Walking a nanobody across a charged helical surface

A flat, helical protein surface studded with charges gives a binder an awkward chemical problem. Lysines and an arginine invite negative partners, yet acidic side chains sit among them and repel the same partners, while the few aromatic rings that could anchor an interface are only partly exposed. The binder must match each charge locally and still fit closely around the rings. The target here is an Xre family antitoxin component of a toxin-antitoxin system from Gemella, possibly one domain of the full protein. The binder is a nanobody, a single antibody domain that makes contact mainly through three loops, CDR1, CDR2 and CDR3. All structures and binding effects described here are computed predictions, not measurements.

Target sequence: MNFDKLKNKIFEKRKTYKDCANVLGISTVAFSNKINGRYEFKVTEVIKLAEFLSLTSEESQSIFFNK

Starting nanobody sequence: QVQLQESGGGLVQAGGSLRLSCAASGNIGSIENMGWYRQAPGKERELVASITSNGDTNYADSVKGRFTISRDNAKNTVYLQMNSLKPEDTAVYYCAAMVQLPGSIGEDDDYISFYWGQGTQVTVSS

Predicted complex (target, then binder):
Amino acid sequence: MNFDKLKNKIFEKRKTYKDCANVLGISTVAFSNKINGRYEFKVTEVIKLAEFLSLTSEESQSIFFNK
Amino acid sequence: QVQLQESGGGLVQAGGSLRLSCAASGNIGSIENMGWYRQAPGKERELVASITSNGDTNYADSVKGRFTISRDNAKNTVYLQMNSLKPEDTAVYYCAAMVQLPGSIGEDDDYISFYWGQGTQVTVSS
């Protein structure tokens, strides 16, 4: 997973970590731990996040599958 | 309170260069992203470039190859080197940053918020 590309996309879309955490139904601290690589994202969380950020298939593959 | 102060804007001829700077100051724990947006008259504010604390960059297609974003983490400062400027680059350029404040604020655990500068005018004449 490419964490810096995800951080840059969140910034581009003008979202906060709180916005992302709310979409996933988790705390902001939990989201911070996941985006910094301390804990893994669930597949369901990846899907919700991709939809919230309006990621293309290419962007999702680049961020979540390092393609 | 966090403040972002832009500098380096101005009037330049097409093909010229400018370097923008933005220093973040105030009650800062850490800064995740810094970047630049711009807004031309009658248009929506758009991303120009952003950079993470690890140095990973993102550029709008319209500026890629001409603009370079960089940052000095020790000074909480982001820079935008703008080369080969075109009249369509004319806009107000806004610094933006995702800043984590020292300690949390009460019941809201949103540790990282978006902050905006006041903007600096860049005008590129033909």

Residues are numbered sequentially along each chain, so the nanobody numbers do not follow an antibody scheme. On the target, the site includes Asp4, Lys7, Asn8, Phe11 and Glu12 on one helix, Arg14 to Thr16 in a loop, and Tyr17, Lys18, Thr28 and Ser32 beyond it. In the starting model, the binder's CDR2 sits over Asp4 and Asn8, its CDR1 near Lys7, Asn8 and Phe11, and its CDR3 against Phe11, Arg14, Tyr17 and Lys18. This starting design is the first baseline, and each step is compared with the baseline of the moment.

The first step is E32Y, in CDR1. Predicted binding is far weaker, so the baseline stays as it was. Binder Glu32 forms a salt bridge with target Lys7, and with tyrosine in its place the model no longer settles on a trustworthy pose. A likely reason is that tyrosine, being uncharged, cannot replace that ionic pairing.

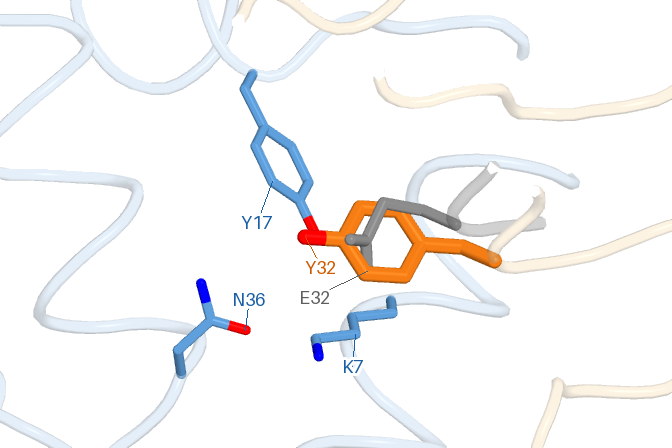
Close-up of E32Y near target residues Lys7, Tyr17 and Asn36, with the old side chain in gray, the new one in orange and the target's residues in blue. The close-ups each come from a single predicted structure, whose polar contacts are dashed; only those that persist from model to model count as bonds in the text.

Next comes S50E, in CDR2. This too is much weaker in predicted binding, and the baseline is unchanged. Binder Ser50 hydrogen-bonds to target Asn8 and rests against Phe11. With glutamate there, the predicted placement of the binder becomes unreliable. Glutamate is larger than serine and charged, which probably suits a spot beside a phenylalanine ring poorly.

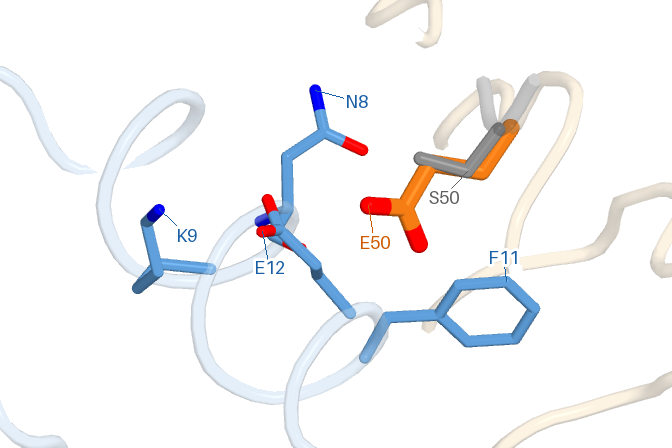
Close-up of S50E, laid onto the earlier design's pose, with target residues Asn8, Lys9, Phe11 and Glu12.

The third step joins two CDR3 substitutions, I112S + F114Y. Predicted binding is stronger, and both are carried forward into a new baseline. Ile112 lies against target Tyr17; Ser112 instead hydrogen-bonds to the backbone of Tyr17. Phe114 touches Phe11 and Arg14; Tyr114 keeps those contacts, extends to Lys15 and Thr16, and hydrogen-bonds to the backbone of Ile10 and Lys15. Both new side chains carry a hydroxyl, which may explain the gain, but the step does not show how much each contributes. Binder Arg45 also ends up close to the like-charged Arg14, an unhelpful neighbor.

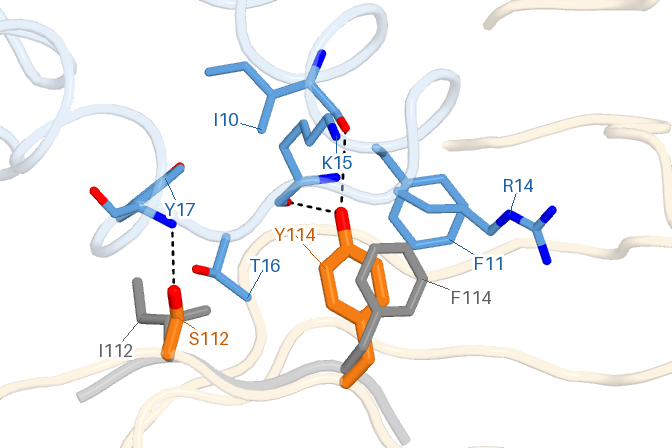
Close-up of I112S + F114Y with target residues Ile10, Phe11, Arg14, Lys15, Thr16 and Tyr17.

Y114G then tests the new tyrosine's position alone. Predicted binding becomes far weaker, and Tyr114 stays in the baseline. The tyrosine's contacts with Phe11, Arg14, Lys15 and Thr16 and its backbone hydrogen bonds all disappear, and Gly114 has no lasting contact with the target. Glycine has no side chain to fill the space, so a large side chain here appears to matter a great deal. This says nothing about whether tyrosine's hydroxyl alone improves on phenylalanine.

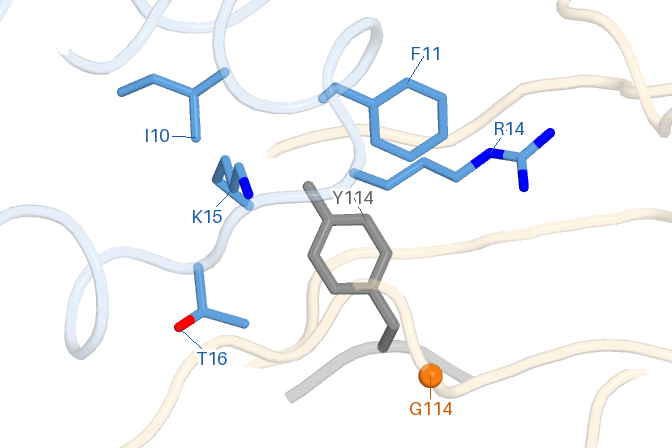
Close-up of Y114G with target residues Ile10, Phe11, Arg14, Lys15 and Thr16.

In CDR2, the following step is D56S. Predicted binding is about the same, and the baseline keeps Asp56. Asp56 hydrogen-bonds to target Asn8 through both its side chain and its backbone, but it also lies close to Asp4, which has the same charge. Ser56 keeps the backbone hydrogen bond and the contact with Asp4 while giving up the side-chain bond to Asn8. Perhaps the relief of repulsion offsets the lost bond.

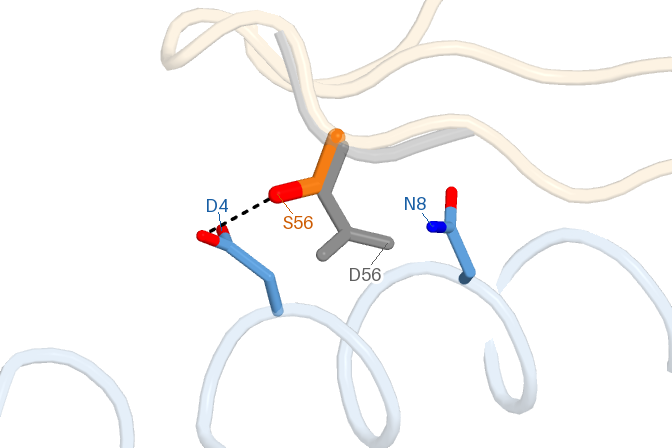
Close-up of D56S with target residues Asp4 and Asn8.

Two CDR2 positions change together in S50L + D56E. The result is much weaker predicted binding, and neither substitution is kept. The baseline's Ser50 contacts Asn8 and Phe11, and its Asp56 contacts Asp4 and Asn8; for the double variant, no dependable arrangement is predicted. The pair cannot be separated here, though leucine's inability to hydrogen-bond to Asn8 as serine does is one plausible contributor.

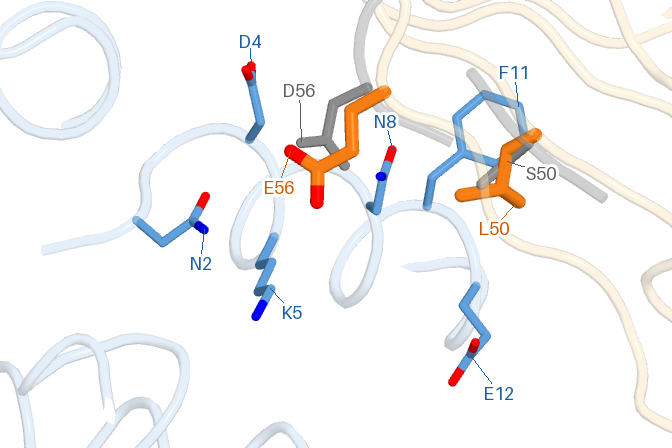
Close-up of S50L + D56E with target residues Asn2, Asp4, Lys5, Asn8, Phe11 and Glu12.

N54S + D108A pairs a CDR2 substitution with one in CDR3. Predicted binding hardly moves, so the baseline carries on without them. Asn54 hydrogen-bonds to target Asp4, and Ser54 does the same. Asp108 had a salt bridge with Lys18 in the starting model but has no lasting target contact in the current baseline, and neither does Ala108. The unchanged result fits these contacts: one polar group replaces another, and the lost charge was not in use.

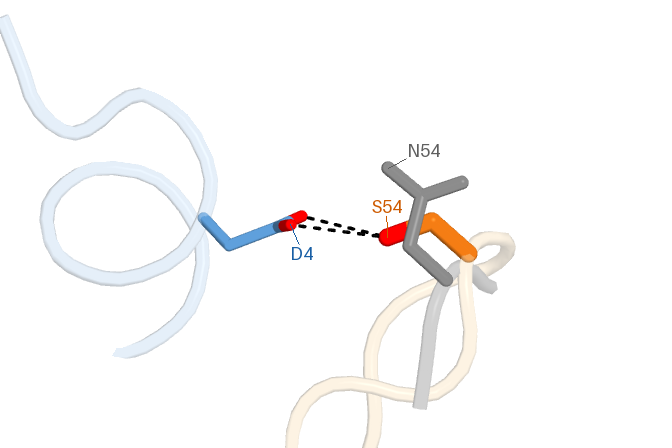
Close-up of N54S, from the step N54S + D108A, with target residue Asp4.

Position 50 returns with S50D. Predicted binding is weaker, though not by as much as with glutamate, and Ser50 remains. Asp50 still touches Asn8 and Phe11 but lacks serine's hydrogen bond to Asn8. Nearby, Asp56 loses its backbone hydrogen bond to Asn8, while Arg45 no longer crowds Arg14. The likely cost is the lost hydrogen bonding, together with a charge placed against the phenylalanine.

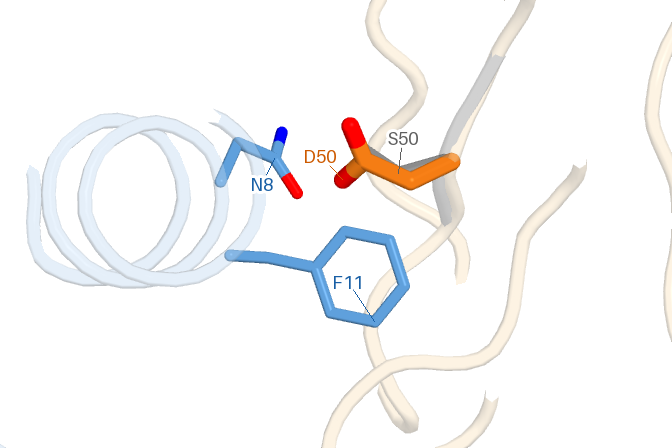
Close-up of S50D with target residues Asn8 and Phe11.

Back in CDR1, the substitution is N33Y. It makes predicted binding far weaker and is not adopted. Asn33 hydrogen-bonds to target Asn8 and lies against Phe11; with tyrosine, the model gives no binding pose worth trusting. Tyrosine is much bulkier than asparagine, so crowding is a reasonable suspicion, even though an aromatic ring beside Phe11 might look attractive on paper.

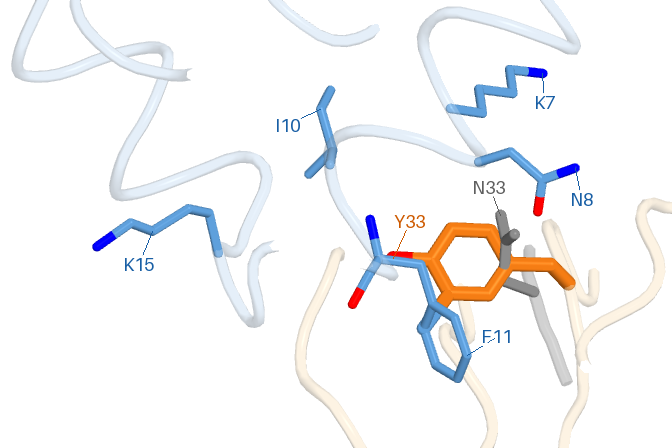
Close-up of N33Y with target residues Lys7, Asn8, Ile10, Phe11 and Lys15.

T52V, in CDR2, swaps a hydroxyl for a methyl group at nearly constant size. Predicted binding is weaker, and the baseline retains Thr52. Thr52 both touches and hydrogen-bonds to target Asp4; Val52 touches Asp4 and Lys7 but cannot make that bond. Asn54 also loses its hydrogen bond to Asp4. New hydrogen bonds from Asn33 to the backbone of Lys7, and from Asp109 to Thr28 and the backbone of Val29, evidently do not make up the difference. A nonpolar side chain seems a poor partner for the charged Asp4.

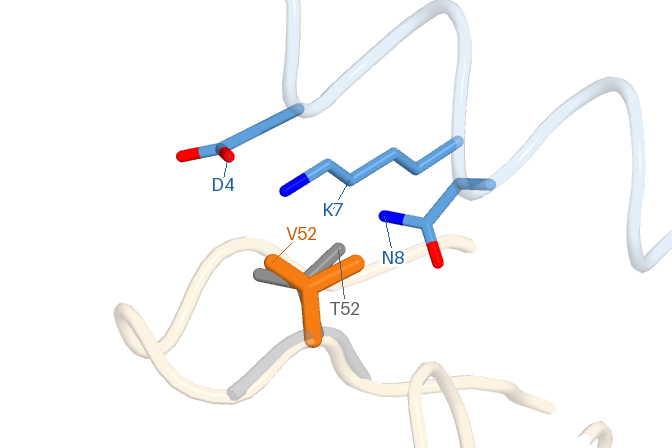
Close-up of T52V with target residues Asp4, Lys7 and Asn8.

G35A + T52N changes CDR1 and CDR2 at once. Predicted binding drops by a large margin, and both substitutions are left out. Gly35 only grazes Phe11 in the baseline, whereas Thr52 is bonded to Asp4. The model cannot place the double variant with confidence. Asparagine is polar and could in principle still hydrogen-bond, so the contacts do not settle which substitution is responsible.

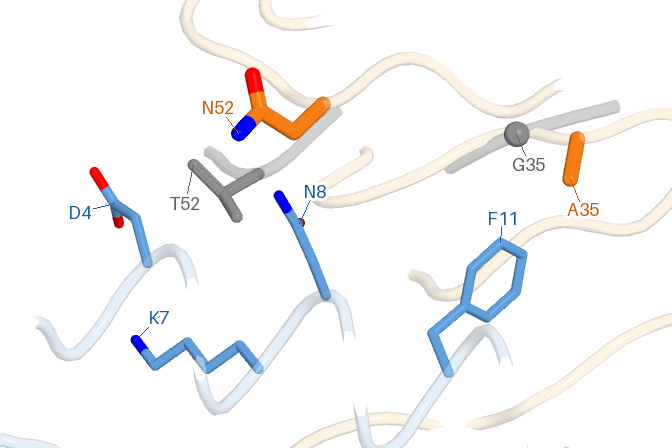
Close-up of G35A + T52N with target residues Asp4, Lys7, Asn8 and Phe11.

Next, N33F + M34R alters two neighbors in CDR1. Again predicted binding is far weaker, and the baseline does not change. Asn33 holds Asn8 and Phe11, while Met34 has only slight contact with Phe11; the pose of the variant is too uncertain to interpret. Phenylalanine is bulky, as tyrosine was at position 33, and arginine adds a positive charge, but the separate effects remain unknown.

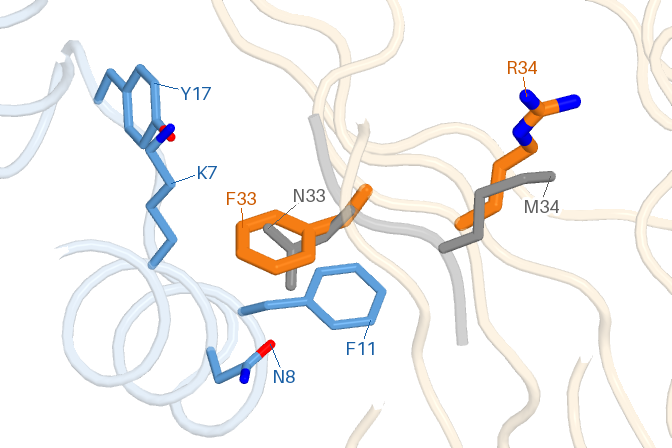
Close-up of N33F + M34R with target residues Lys7, Asn8, Phe11 and Tyr17.

G35I + A96S combines CDR1 with the start of CDR3. Here also predicted binding is much weaker, and the baseline stands. Gly35 makes marginal contact with Phe11, and Ala96 lies against the same ring; the variant has no reliable predicted pose. These modest contacts do not explain so large a loss. Isoleucine's far greater size than glycine's may contribute, but the pairing hides its share.

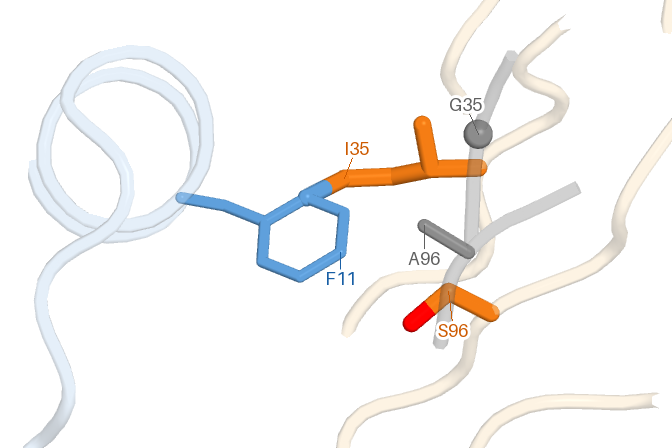
Close-up of G35I + A96S with target residue Phe11.

One more substitution at position 33 is N33P. Predicted binding is about the same, and Asn33 is retained. Pro33 loses the hydrogen bond to Asn8 but still lies against Phe11 and adds contact with Lys7. That bond therefore seems dispensable in the model. Proline is compact beside tyrosine or phenylalanine, which fits the idea that size matters here.

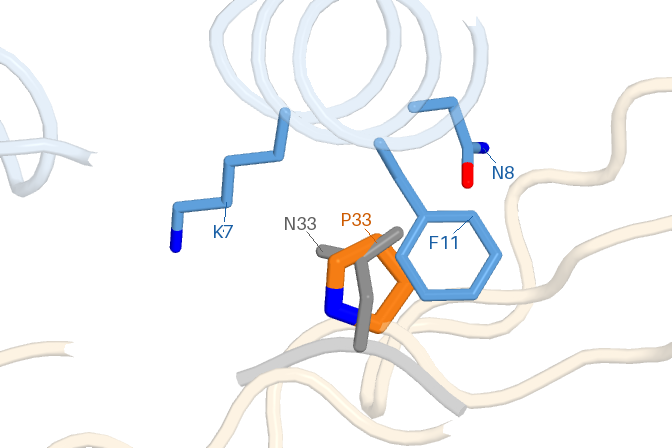
Close-up of N33P with target residues Lys7, Asn8 and Phe11.

I51A + T52P falls within CDR2. Predicted binding is far weaker, and the baseline is kept. Ile51 has little contact with Asn8, while Thr52 bonds to Asp4; no credible pose emerges for the pair. Proline's side chain has no hydroxyl to bond to Asp4, a probable part of the loss, but the contribution of I51A cannot be told apart.

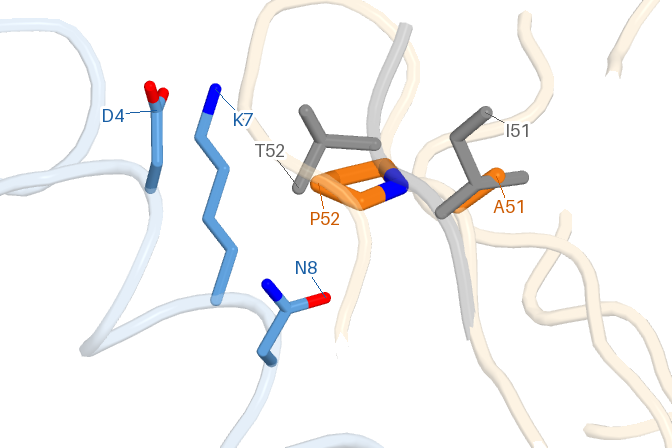
Close-up of I51A + T52P with target residues Asp4, Lys7 and Asn8.

In CDR3, the substitution is Q100Y. Predicted binding is stronger, and Tyr100 joins the baseline. Gln100 has no lasting contact with the target, whereas Tyr100 lies against Tyr17, Thr28 and Ser32. Nearby, Asp110 gains contact with Thr28. The larger aromatic side chain probably helps by covering surface that glutamine left unused.

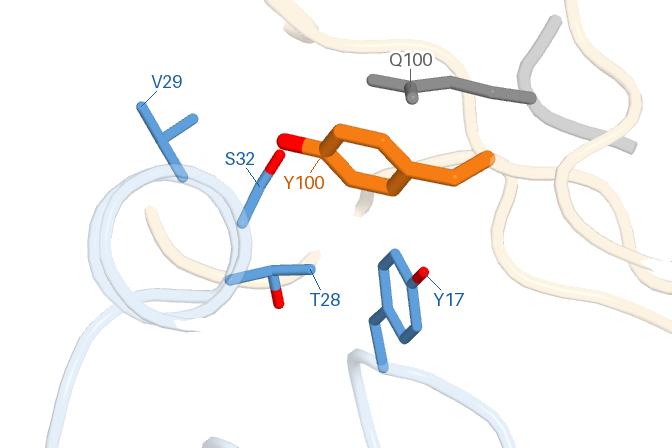
Close-up of Q100Y with target residues Tyr17, Thr28, Val29 and Ser32.

Y111D follows, also in CDR3. Predicted binding is stronger again, and Asp111 is carried forward. Tyr111 has no steady target contact; Asp111 forms a salt bridge with Lys18. Met98 also reaches Thr16 and Asp108 reaches Ser27, while Tyr100 gives up Tyr17 and Tyr114 gives up its contacts with Lys15. Asp56 again sits near the like-charged Asp4. The new pairing of opposite charges is the likeliest source of the gain.

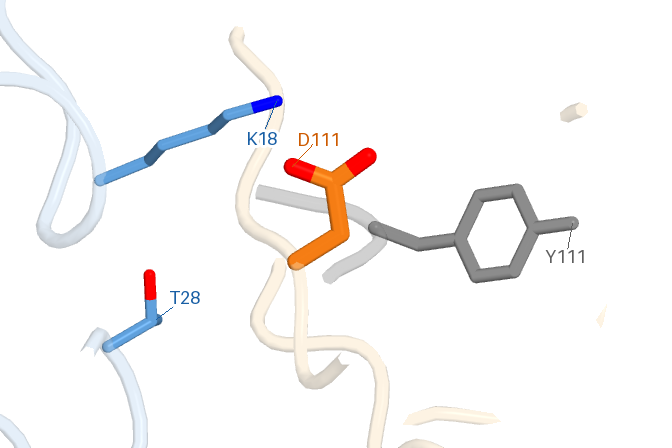
Close-up of Y111D with target residues Lys18 and Thr28.

The overall best design is therefore the start plus I112S + F114Y + Q100Y + Y111D, and its predicted binding is far stronger than the start's. All four substitutions lie in CDR3, and the model of the complex is a confident one.

Final nanobody sequence: QVQLQESGGGLVQAGGSLRLSCAASGNIGSIENMGWYRQAPGKERELVASITSNGDTNYADSVKGRFTISRDNAKNTVYLQMNSLKPEDTAVYYCAAMVYLPGSIGEDDDDSSYYWGQGTQVTVSS

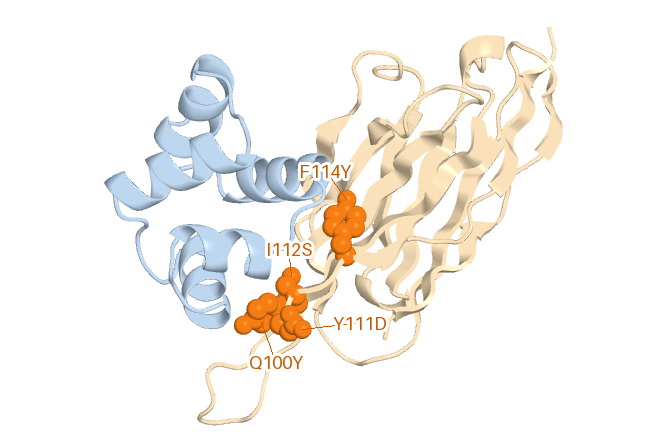
The whole final complex, with the target in pale blue, the binder in pale orange and the side chains that differ from the start as orange spheres.

What does this target want from a binder? Around Asn8 and Phe11, the predictions favor a small, uncharged polar residue at position 50: serine outperforms both acids, and leucine fared badly in a pair. Position 33 favors something compact, asparagine or proline, over a bulky aromatic. Over Asp4, threonine at 52 beats valine, and asparagine or serine appears to serve at 54. Position 56 tolerates aspartate or serine.

Elsewhere, the predictions favor an acid at 32, which pairs with Lys7 at the start but is modelled hydrogen-bonding to Tyr17 in the final complex. They favor a large aromatic at 114 against Phe11 and Arg14, an aromatic at 100 beside Thr28 and Ser32, and an acid at 111 for Lys18. Serine at 112 is promising, though it was tested only alongside F114Y. What to avoid is bulk or charge pressed against Phe11 from positions 33 and 50, and the loss of hydrogen bonding to Asp4 at 52. Changes at Gly35 are best treated with caution, since they were tried only in pairs that did badly.